Shaping a minibinder against a protein from a freshwater metagenome

A leucine on a beta strand lies at the heart of this binding site, with small serine, glycine and alanine residues nearby and an arginine and a pair of prolines off to one side. The target is an unannotated protein from a freshwater metagenome, possibly just one domain of it, and the binder is a 93-residue helical miniprotein.

Target sequence: MARTFNLGKPPRRLVQLHLDGSVVSLPPHCTPVMYQDKQVGFIGSSALHHELGPIALAVIKRNIPEDALLLAGDIPAAQELKLS

Starting binder: SPPYHYLFEIAYKYLRRRGVIKVYFPFQYENFEGFNPYNPEFREMAREMVEEFDYEDLREMLEEEREDVENPQLRRAIEMMLEVIDELEREQQ

Folding the sequences together gives this model.
Amino acid sequence: MARTFNLGKPPRRLVQLHLDGSVVSLPPHCTPVMYQDKQVGFIGSSALHHELGPIALAVIKRNIPEDALLLAGDIPAAQELKLS
Amino acid sequence: SPPYHYLFEIAYKYLRRRGVIKVYFPFQYENFEGFNPYNPEFREMAREMVEEFDYEDLREMLEEEREDVENPQLRRAIEMMLEVIDELEREQQ
């Protein structure tokens, strides 16, 4: 197999996050998104959705596993898998 | 870091247009002091956020938005993004 899988991938990706439903306030713009105690991205915007609860739009490093659990600051965050 | 609010707004509008995001995200901004869309960090973030978008769809949306947008800083960000799309297309040749 040639080394074709290394072609030109962008270093970051947009992701929708589902935040812990117990939060009182939403993370503001540029709140760090953390994985394994390292910053991997940041929050762009957040909202309280009537059905989904607190959610956010963020950008994170592309190589973060799509099923990884993250923190938006100190708030547990799960990735929505279908932003393509 | 520069304020990236307008880039998230652009990306959000595109993803809403594509039906990918169904959630309302409130983007209400007044002018940012010293905003410059040609700041290299801002421009590099713009490239990263939209690199995998459909450039023809994004361009069409941005051209429509440019006609209607009232915020001059958002308009400048849109104009910069149109340049970024052209650059990205050439790089993919």
């Amino acid at each position: 197999m040639a080394r074709t899988f290394n072609l030109g991938k962008p270093p970051r990706r947009l992701v929708q996050l589902h935040l812990d439903g117990s939060v009182v306030s939403l993370p503001p713009h540029c709140t760090p998104v953390m994985y394994q105690d390292k910053q991997v991205g940041f929050i762009g915007s957040s909202a309280l959705h009537h059905e989904l609860g607190p959610i956010a739009l963020a950008v994170i490093k592309r190589n973060i596993p799509e099923d990884a659990l993250l923190l938006a600051g100190d708030i547990p965050a799960a990735q929505e898998l279908k932003l393509s | 870091s520069p304020p990236y609010h307008y880039l998230f707004e652009i990306a959000y509008k595109y993803l809403r247009r594509r039906g990918v995001i169904k959630v309302y995200f409130p983007f209400q901004y007044e002018n940012f002091e010293g905003f410059n869309p040609y700041n290299p960090e801002f421009r590099e973030m713009a490239r990263e956020m939209v690199e995998e978008f459909d450039y023809e769809d994004l361009r069409e949306m941005l051209e429509e938005e440019r006609e209607d947008v009232e915020n001059p800083q958002l308009r400048r960000a849109i104009e910069m993004m149109l340049e970024v799309i052209d650059e990205l297309e050439r790089e993919q040749q």

All structures here are computed, and every verdict on binding is a prediction from a modeled interface, not a measurement.

That leucine is the target's Leu57, and the binder initially surrounds it with Phe8 and Tyr12 from its first helix and Ile21 and Phe25 from a loop. Each candidate makes two substitutions in the binder and is compared with the parent sequence, the best design so far.

The first candidate has phenylalanine in place of Leu15 and serine in place of Phe25, and predicted binding is greatly reduced. No reliable pose emerges, so any explanation must lean on the parent's contacts. The binder's Leu15 only grazes the target's Leu14, but Phe25 covers the target's Ser45, Ser46, Ile55, Ala56 and Leu57. A small, polar serine probably leaves that patch bare.

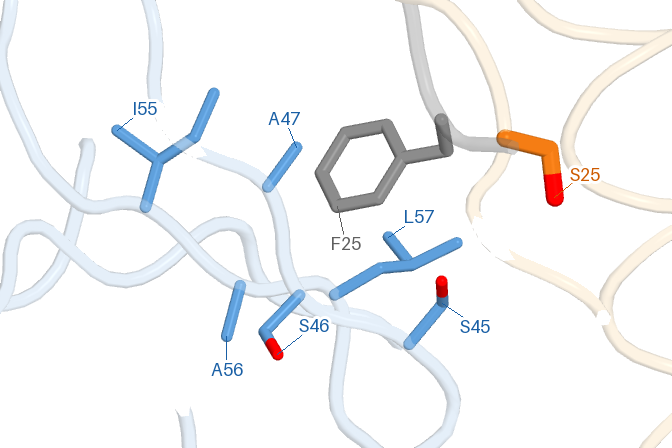
Serine in place of Phe25, laid onto the parent's pose near the target's Ser45, Ile55 and Leu57, with the old side chain gray, the new one orange and the target blue. The close-ups each come from a single predicted structure, whose polar contacts are dashed; the description keeps to bonds found in a majority of the models.

Glutamate in place of Tyr12, with aspartate in place of Glu48, gives a much poorer predicted binder with no dependable pose. The first substitution would put a charge against the target's greasy Leu57. The second shortens a side chain that forms a salt bridge with the target's Arg12, perhaps pulling it out of reach.

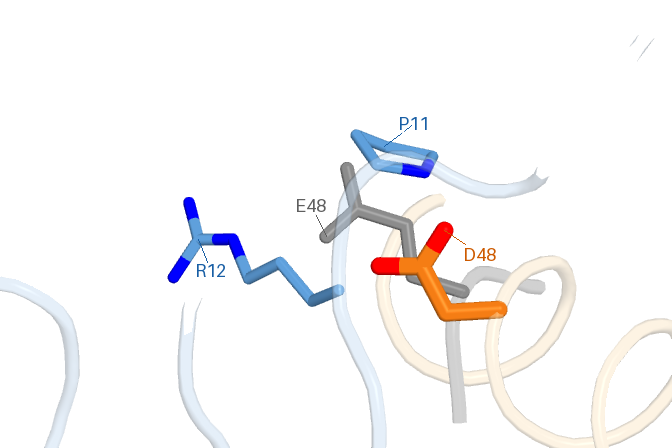
Aspartate in place of Glu48, overlaid on the parent's pose by the target's Pro11 and Arg12.

With isoleucine in place of Tyr4 and phenylalanine in place of Pro26, predicted binding is far weaker, and the binder's placement is uncertain. Its Tyr4 rests on the target's Phe42 and makes a backbone hydrogen bond with the target's His29. Pro26 hardly meets the target, but its rigidity may help shape the binder's loop.

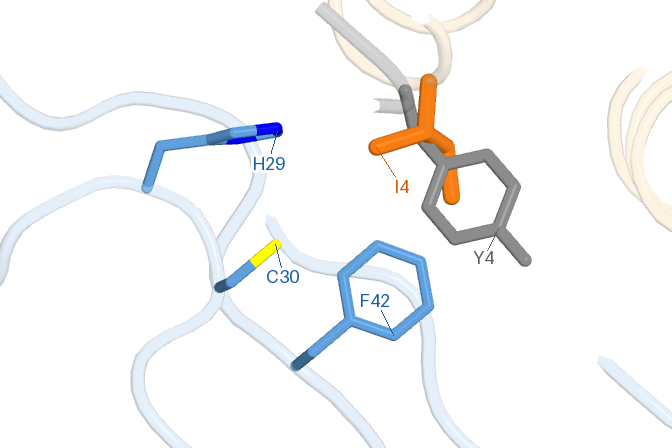
Isoleucine in place of Tyr4, near the target's His29 and Phe42.

Next come arginine in place of Tyr4 and tryptophan in place of Phe8. Predicted binding is sharply reduced, without a trustworthy pose. The binder's Phe8 nestles among the target's Leu14, His29, Phe42, Gly44, Leu57, Ala58 and Val59. Glycine, lacking a side chain, leaves room for a ring, but perhaps not for tryptophan's larger one.

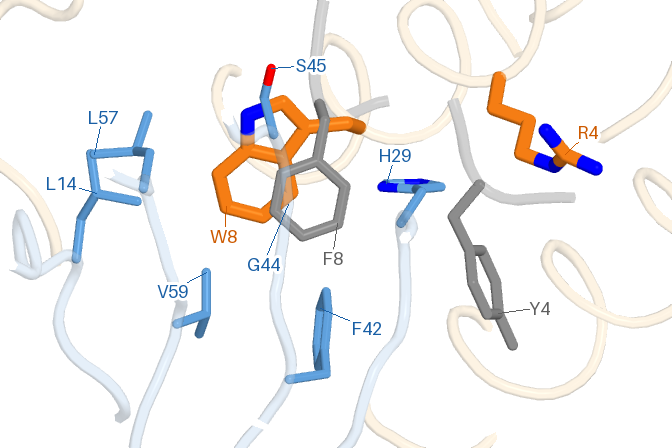
Tryptophan in place of Phe8 and arginine in place of Tyr4, by the target's Leu14, Phe42, Gly44 and Leu57.

A candidate with isoleucine in place of Tyr12 and tyrosine in place of Val20 is a far poorer predicted binder, again with no clear pose. Isoleucine is hydrophobic but may not reach the target's Leu57 as tyrosine does. The new ring at position 20 also replaces a compact contact with the target's Leu83.

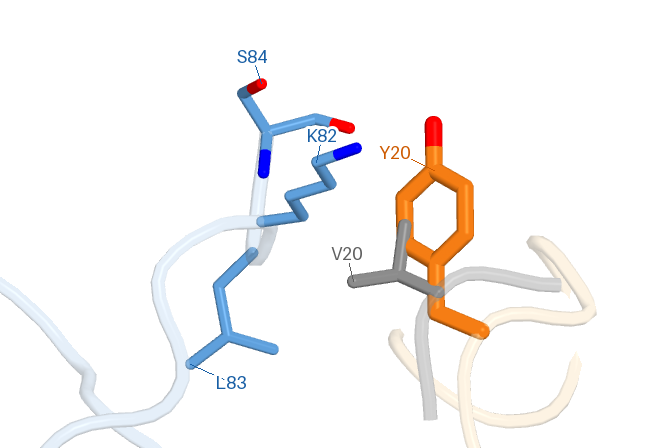
Tyrosine in place of Val20, set on the parent's pose beside the target's Leu83.

Alanine in place of Val20 and glutamate in place of Pro26 make predicted binding weaker. The pose is unresolved. Alanine offers the target's Leu83 less surface, and losing proline may loosen the binder's loop, though neither effect is isolated.

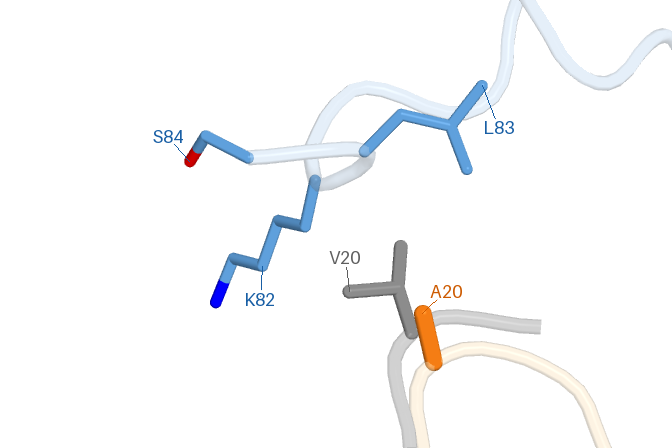
Alanine in place of Val20, superposed on the parent's pose near the target's Lys82, Leu83 and Ser84.

When the binder takes phenylalanine in place of Ile21 and threonine in place of Phe25, predicted binding is much weaker and no pose is convincing. Both original residues touch the target's Leu57. A ring at position 21 might crowd it, while short, polar threonine probably covers too little.

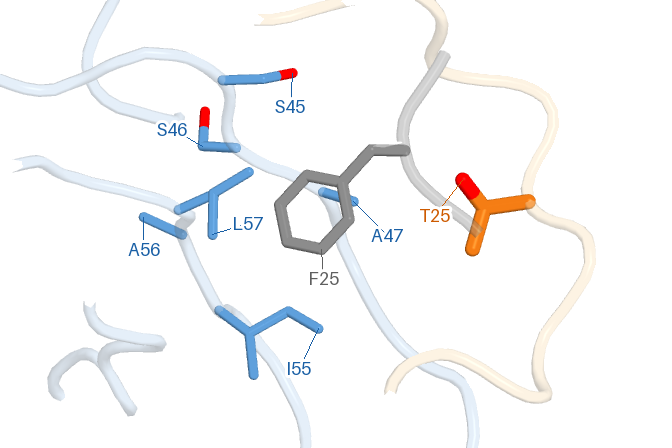
Threonine in place of Phe25, laid onto the parent's pose by the target's Ser45, Ile55 and Leu57.

Phenylalanine in place of Ala11, paired with isoleucine in place of Glu52, reduces predicted binding and leaves the pose in doubt. The original residues merely brush the target's Leu14 and Arg62, respectively, so their contacts explain little.

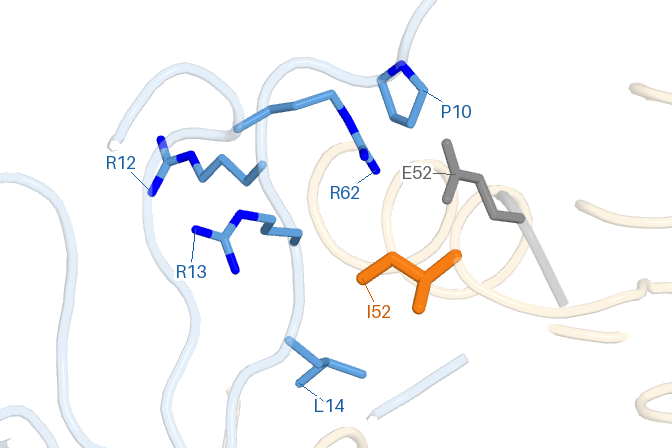
Isoleucine in place of Glu52, overlaid on the parent's pose near the target's Pro10 and Arg62.

The candidate carrying tyrosine in place of Ile21 and glycine in place of Tyr24 is a poorer predicted binder that finds no settled position. A ring may fit badly where the binder's Ile21 meets the target's Leu57 and Leu83. Tyr24 only skims the target's Ala47, but glycine could make the loop floppier.

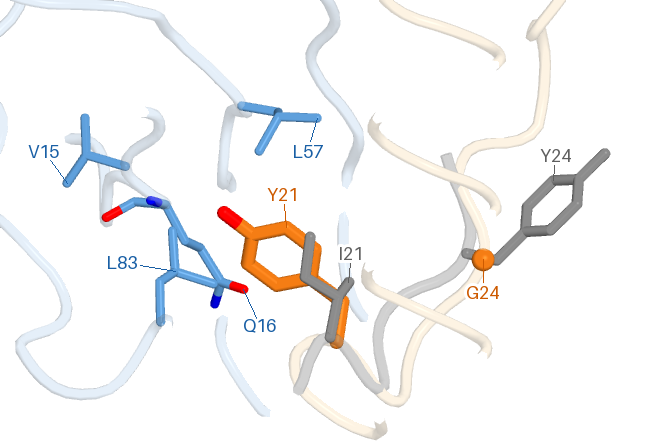
Tyrosine in place of Ile21 and glycine in place of Tyr24, set on the parent's pose near the target's Gln16, Leu57 and Leu83.

With leucine in place of Tyr4 and proline in place of Glu51, predicted binding is reduced and the pose unreliable. The binder loses a ring against the target's Phe42. Proline could also distort the second helix, where Glu51 leans on the target's Pro10.

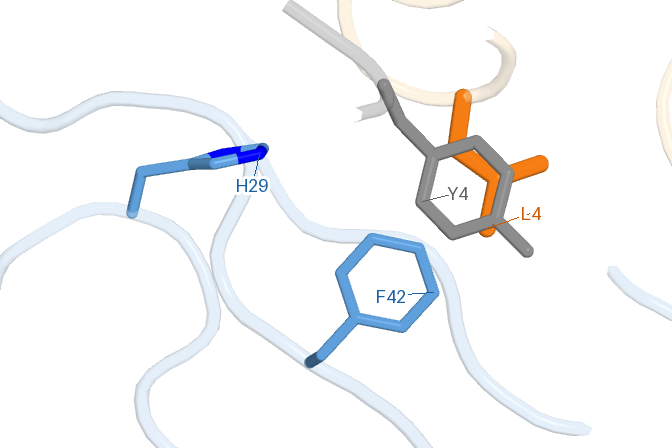
Leucine in place of Tyr4, beside the target's His29 and Phe42.

Tryptophan in place of Phe8 returns, now with arginine in place of Glu52, and predicted binding is far weaker. No firm pose results. Crowding at position 8 would fit both tryptophan candidates, though this one also brings a positive charge near the target's Arg62.

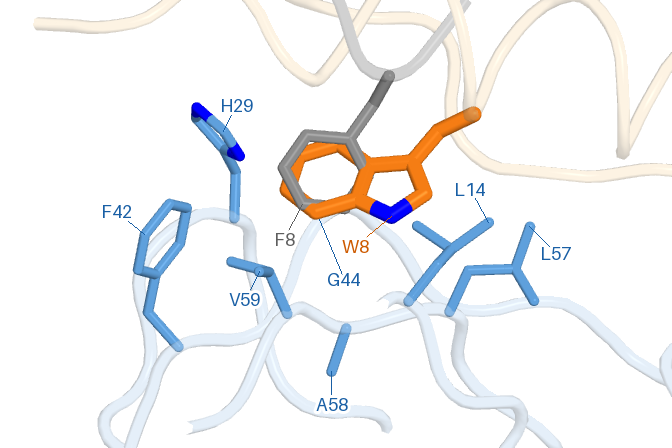
Tryptophan in place of Phe8, among the target's Leu14, Phe42, Gly44, Leu57 and Val59.

Histidine in place of Ala11, alongside arginine in place of Glu52, yields a poorer predicted binder of uncertain placement. The parent's faint contacts offer few clues. As in the isoleucine candidate, an acid is lost near the target's Arg62 and bulk is added near its Leu14, and either could matter.

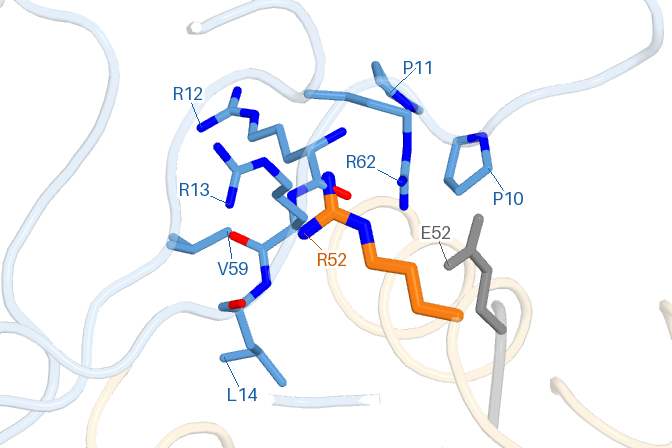
Arginine in place of Glu52, superposed on the parent's pose near the target's Pro10, Arg12 and Arg62.

Another candidate puts histidine in place of both Tyr4 and Phe25. Predicted binding is weaker, with no assured pose. Histidine keeps a ring at each position, but a smaller, more polar one that may pair less well with the target's Phe42 and Leu57.

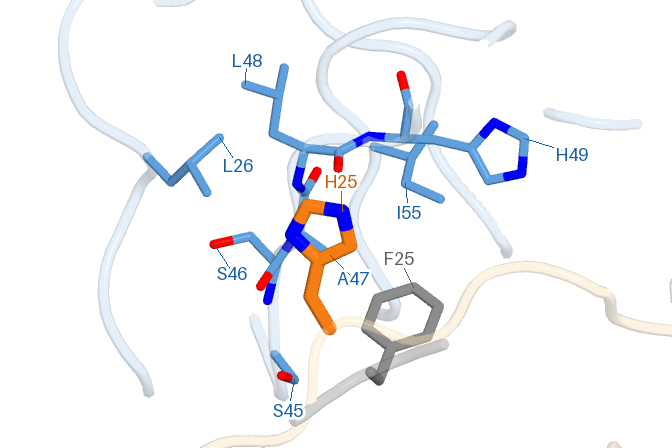
Histidine in place of Phe25, laid onto the parent's pose by the target's Ser45, Ala47 and Ile55.

Arginine in place of Tyr4, combined with tyrosine in place of Phe25, greatly reduces predicted binding and gives no credible pose. Tyrosine adds only a hydroxyl, which may be awkward to bury near the target's Ile55 and Leu57. The charge beside the target's Phe42 could equally be responsible.

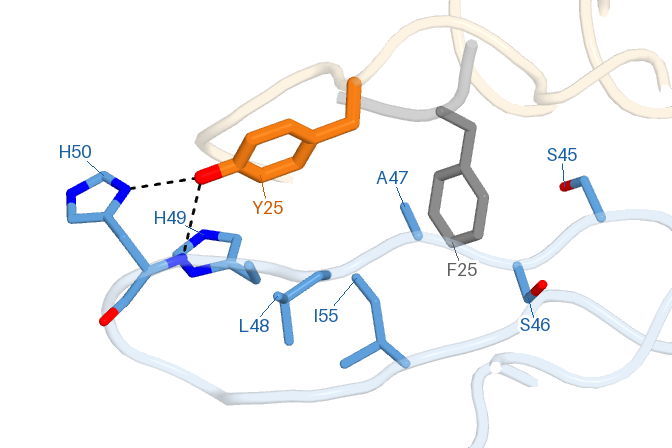
Tyrosine in place of Phe25, near the target's Ser45, His49 and Ile55.

With methionine in place of Phe25 and aspartate in place of Asn39, predicted binding is greatly improved. The binder's Met25 keeps contact with the target's Ile55, Ala56 and Leu57, and trades the two serines for Ala47. The binder's Met45 also gains the target's Val59. A flexible, nonpolar chain plausibly molds to this patch better than a ring or a polar group. Position 39 makes no lasting contact before or after, but an indirect contribution cannot be excluded. Both substitutions enter the parent sequence.

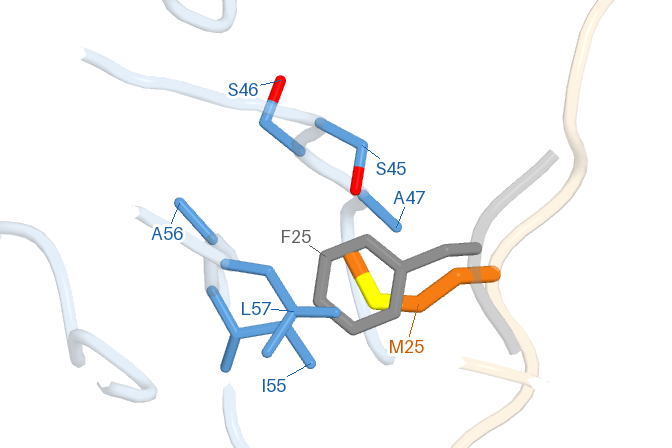
Methionine in place of Phe25, against the target's Ala47, Ile55, Ala56 and Leu57.

On this new parent, lysine in place of Val20 and phenylalanine in place of Val23 give a better predicted binder. The binder's Phe23 holds on to the target's His49 and Ile55, gives up Leu52 and reaches Gln16. Its Lys20 has only a glancing contact with the target's Leu83, so the broader ring seems the likelier source of the gain. Both are carried forward.

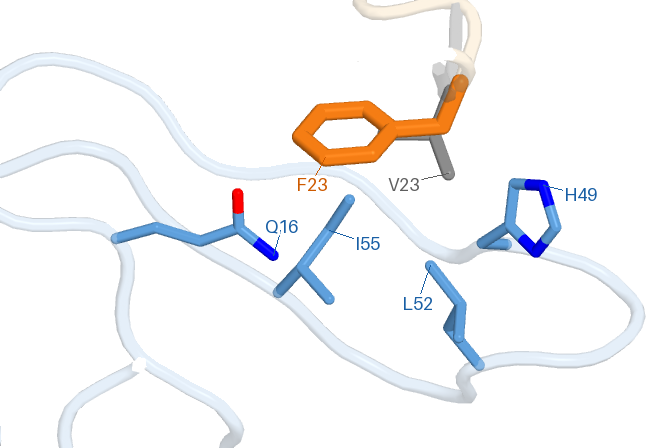
Phenylalanine in place of Val23, among the target's Gln16, His49, Leu52 and Ile55.

Glutamate in place of His5 and leucine in place of Glu63 make predicted binding much weaker. The binder's Glu5 still lies against the target's His29 and even adds a hydrogen bond to it, while position 63 stays out of steady contact. The binder's loop gains contacts, and its Glu52 loses one with the target's Pro10. These shifts do not readily explain so large a drop.

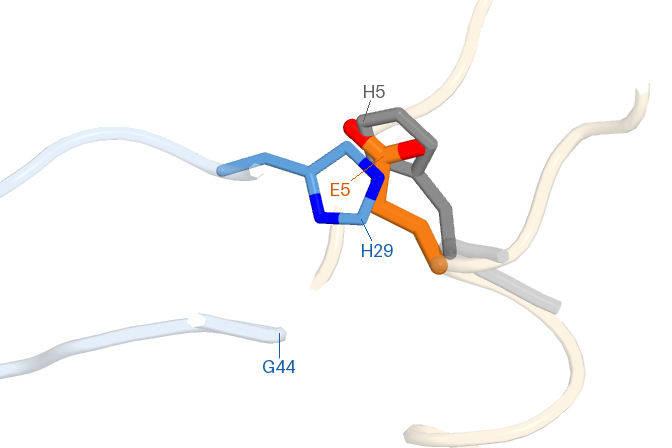
Glutamate in place of His5, near the target's His29 and Gly44.

Phenylalanine in place of Glu48, with tyrosine in place of Glu91, produces a far poorer predicted binder. The new ring at position 48 touches the target's Arg12, Arg13 and Val59, but loses the salt bridge and the contacts with Pro10 and Pro11. The binder's Met45 and Glu51 shed contacts too. New links, including one from the binder's Tyr91 to the target's Arg3 and a salt bridge from the binder's Glu44 to the target's Arg12, apparently fail to compensate.

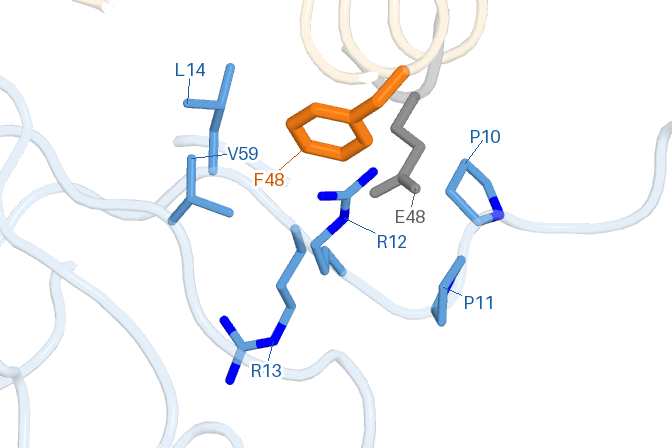
Phenylalanine in place of Glu48, by the target's Pro11, Arg12, Arg13 and Val59.

With tyrosine in place of His5 and lysine in place of Glu48, predicted binding is sharply reduced and the pose is indeterminate. Lysine would probably repel the target's Arg12 where glutamate attracts it, although the larger ring against the target's His29 may share the blame.

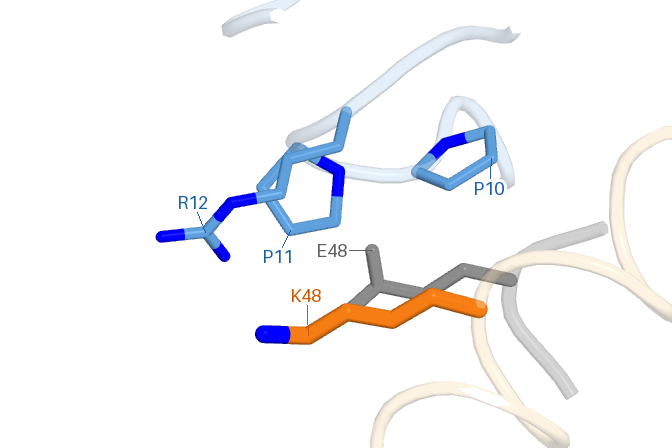
Lysine in place of Glu48, beside the target's Pro10, Pro11 and Arg12.

The best design overall carries Lys20, Phe23, Met25 and Asp39. It is a far better predicted binder than the start, and its interface is modeled with confidence.

Final binder: SPPYHYLFEIAYKYLRRRGKIKFYMPFQYENFEGFNPYDPEFREMAREMVEEFDYEDLREMLEEEREDVENPQLRRAIEMMLEVIDELEREQQ

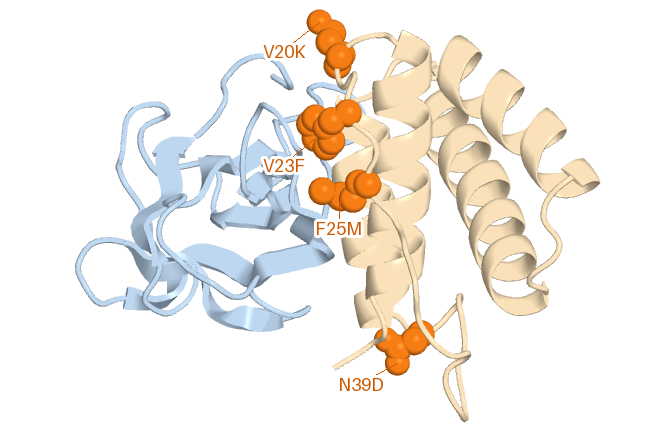
The final complex, with the target pale blue, the binder pale orange and the side chains that differ from the start as orange spheres.

The predictions favor a fitted hydrophobic cover over the target's strands, though paired substitutions make each preference an inference. The binder's Phe8 sits over the target's Gly44, its Tyr4 meets Phe42, its His5 meets His29, and its Tyr12 and Ile21 flank Leu57. The loop does best with flexible, nonpolar methionine at position 25 and an aromatic ring at 23. Along the second helix, the favored design has Met45 against the target's Phe42 and Val59, and glutamates at 48 and 52 paired with the target's Arg12 and Arg62.

The predictions disfavor tryptophan at position 8, rings at 21, polar groups at 25, and shortening, removing or reversing the acid at 48. Candidates that replace Tyr4, His5, Ala11, Tyr12, Pro26 or Glu52 also fare worse, and an extra hydrogen bond is no guarantee of stronger predicted binding.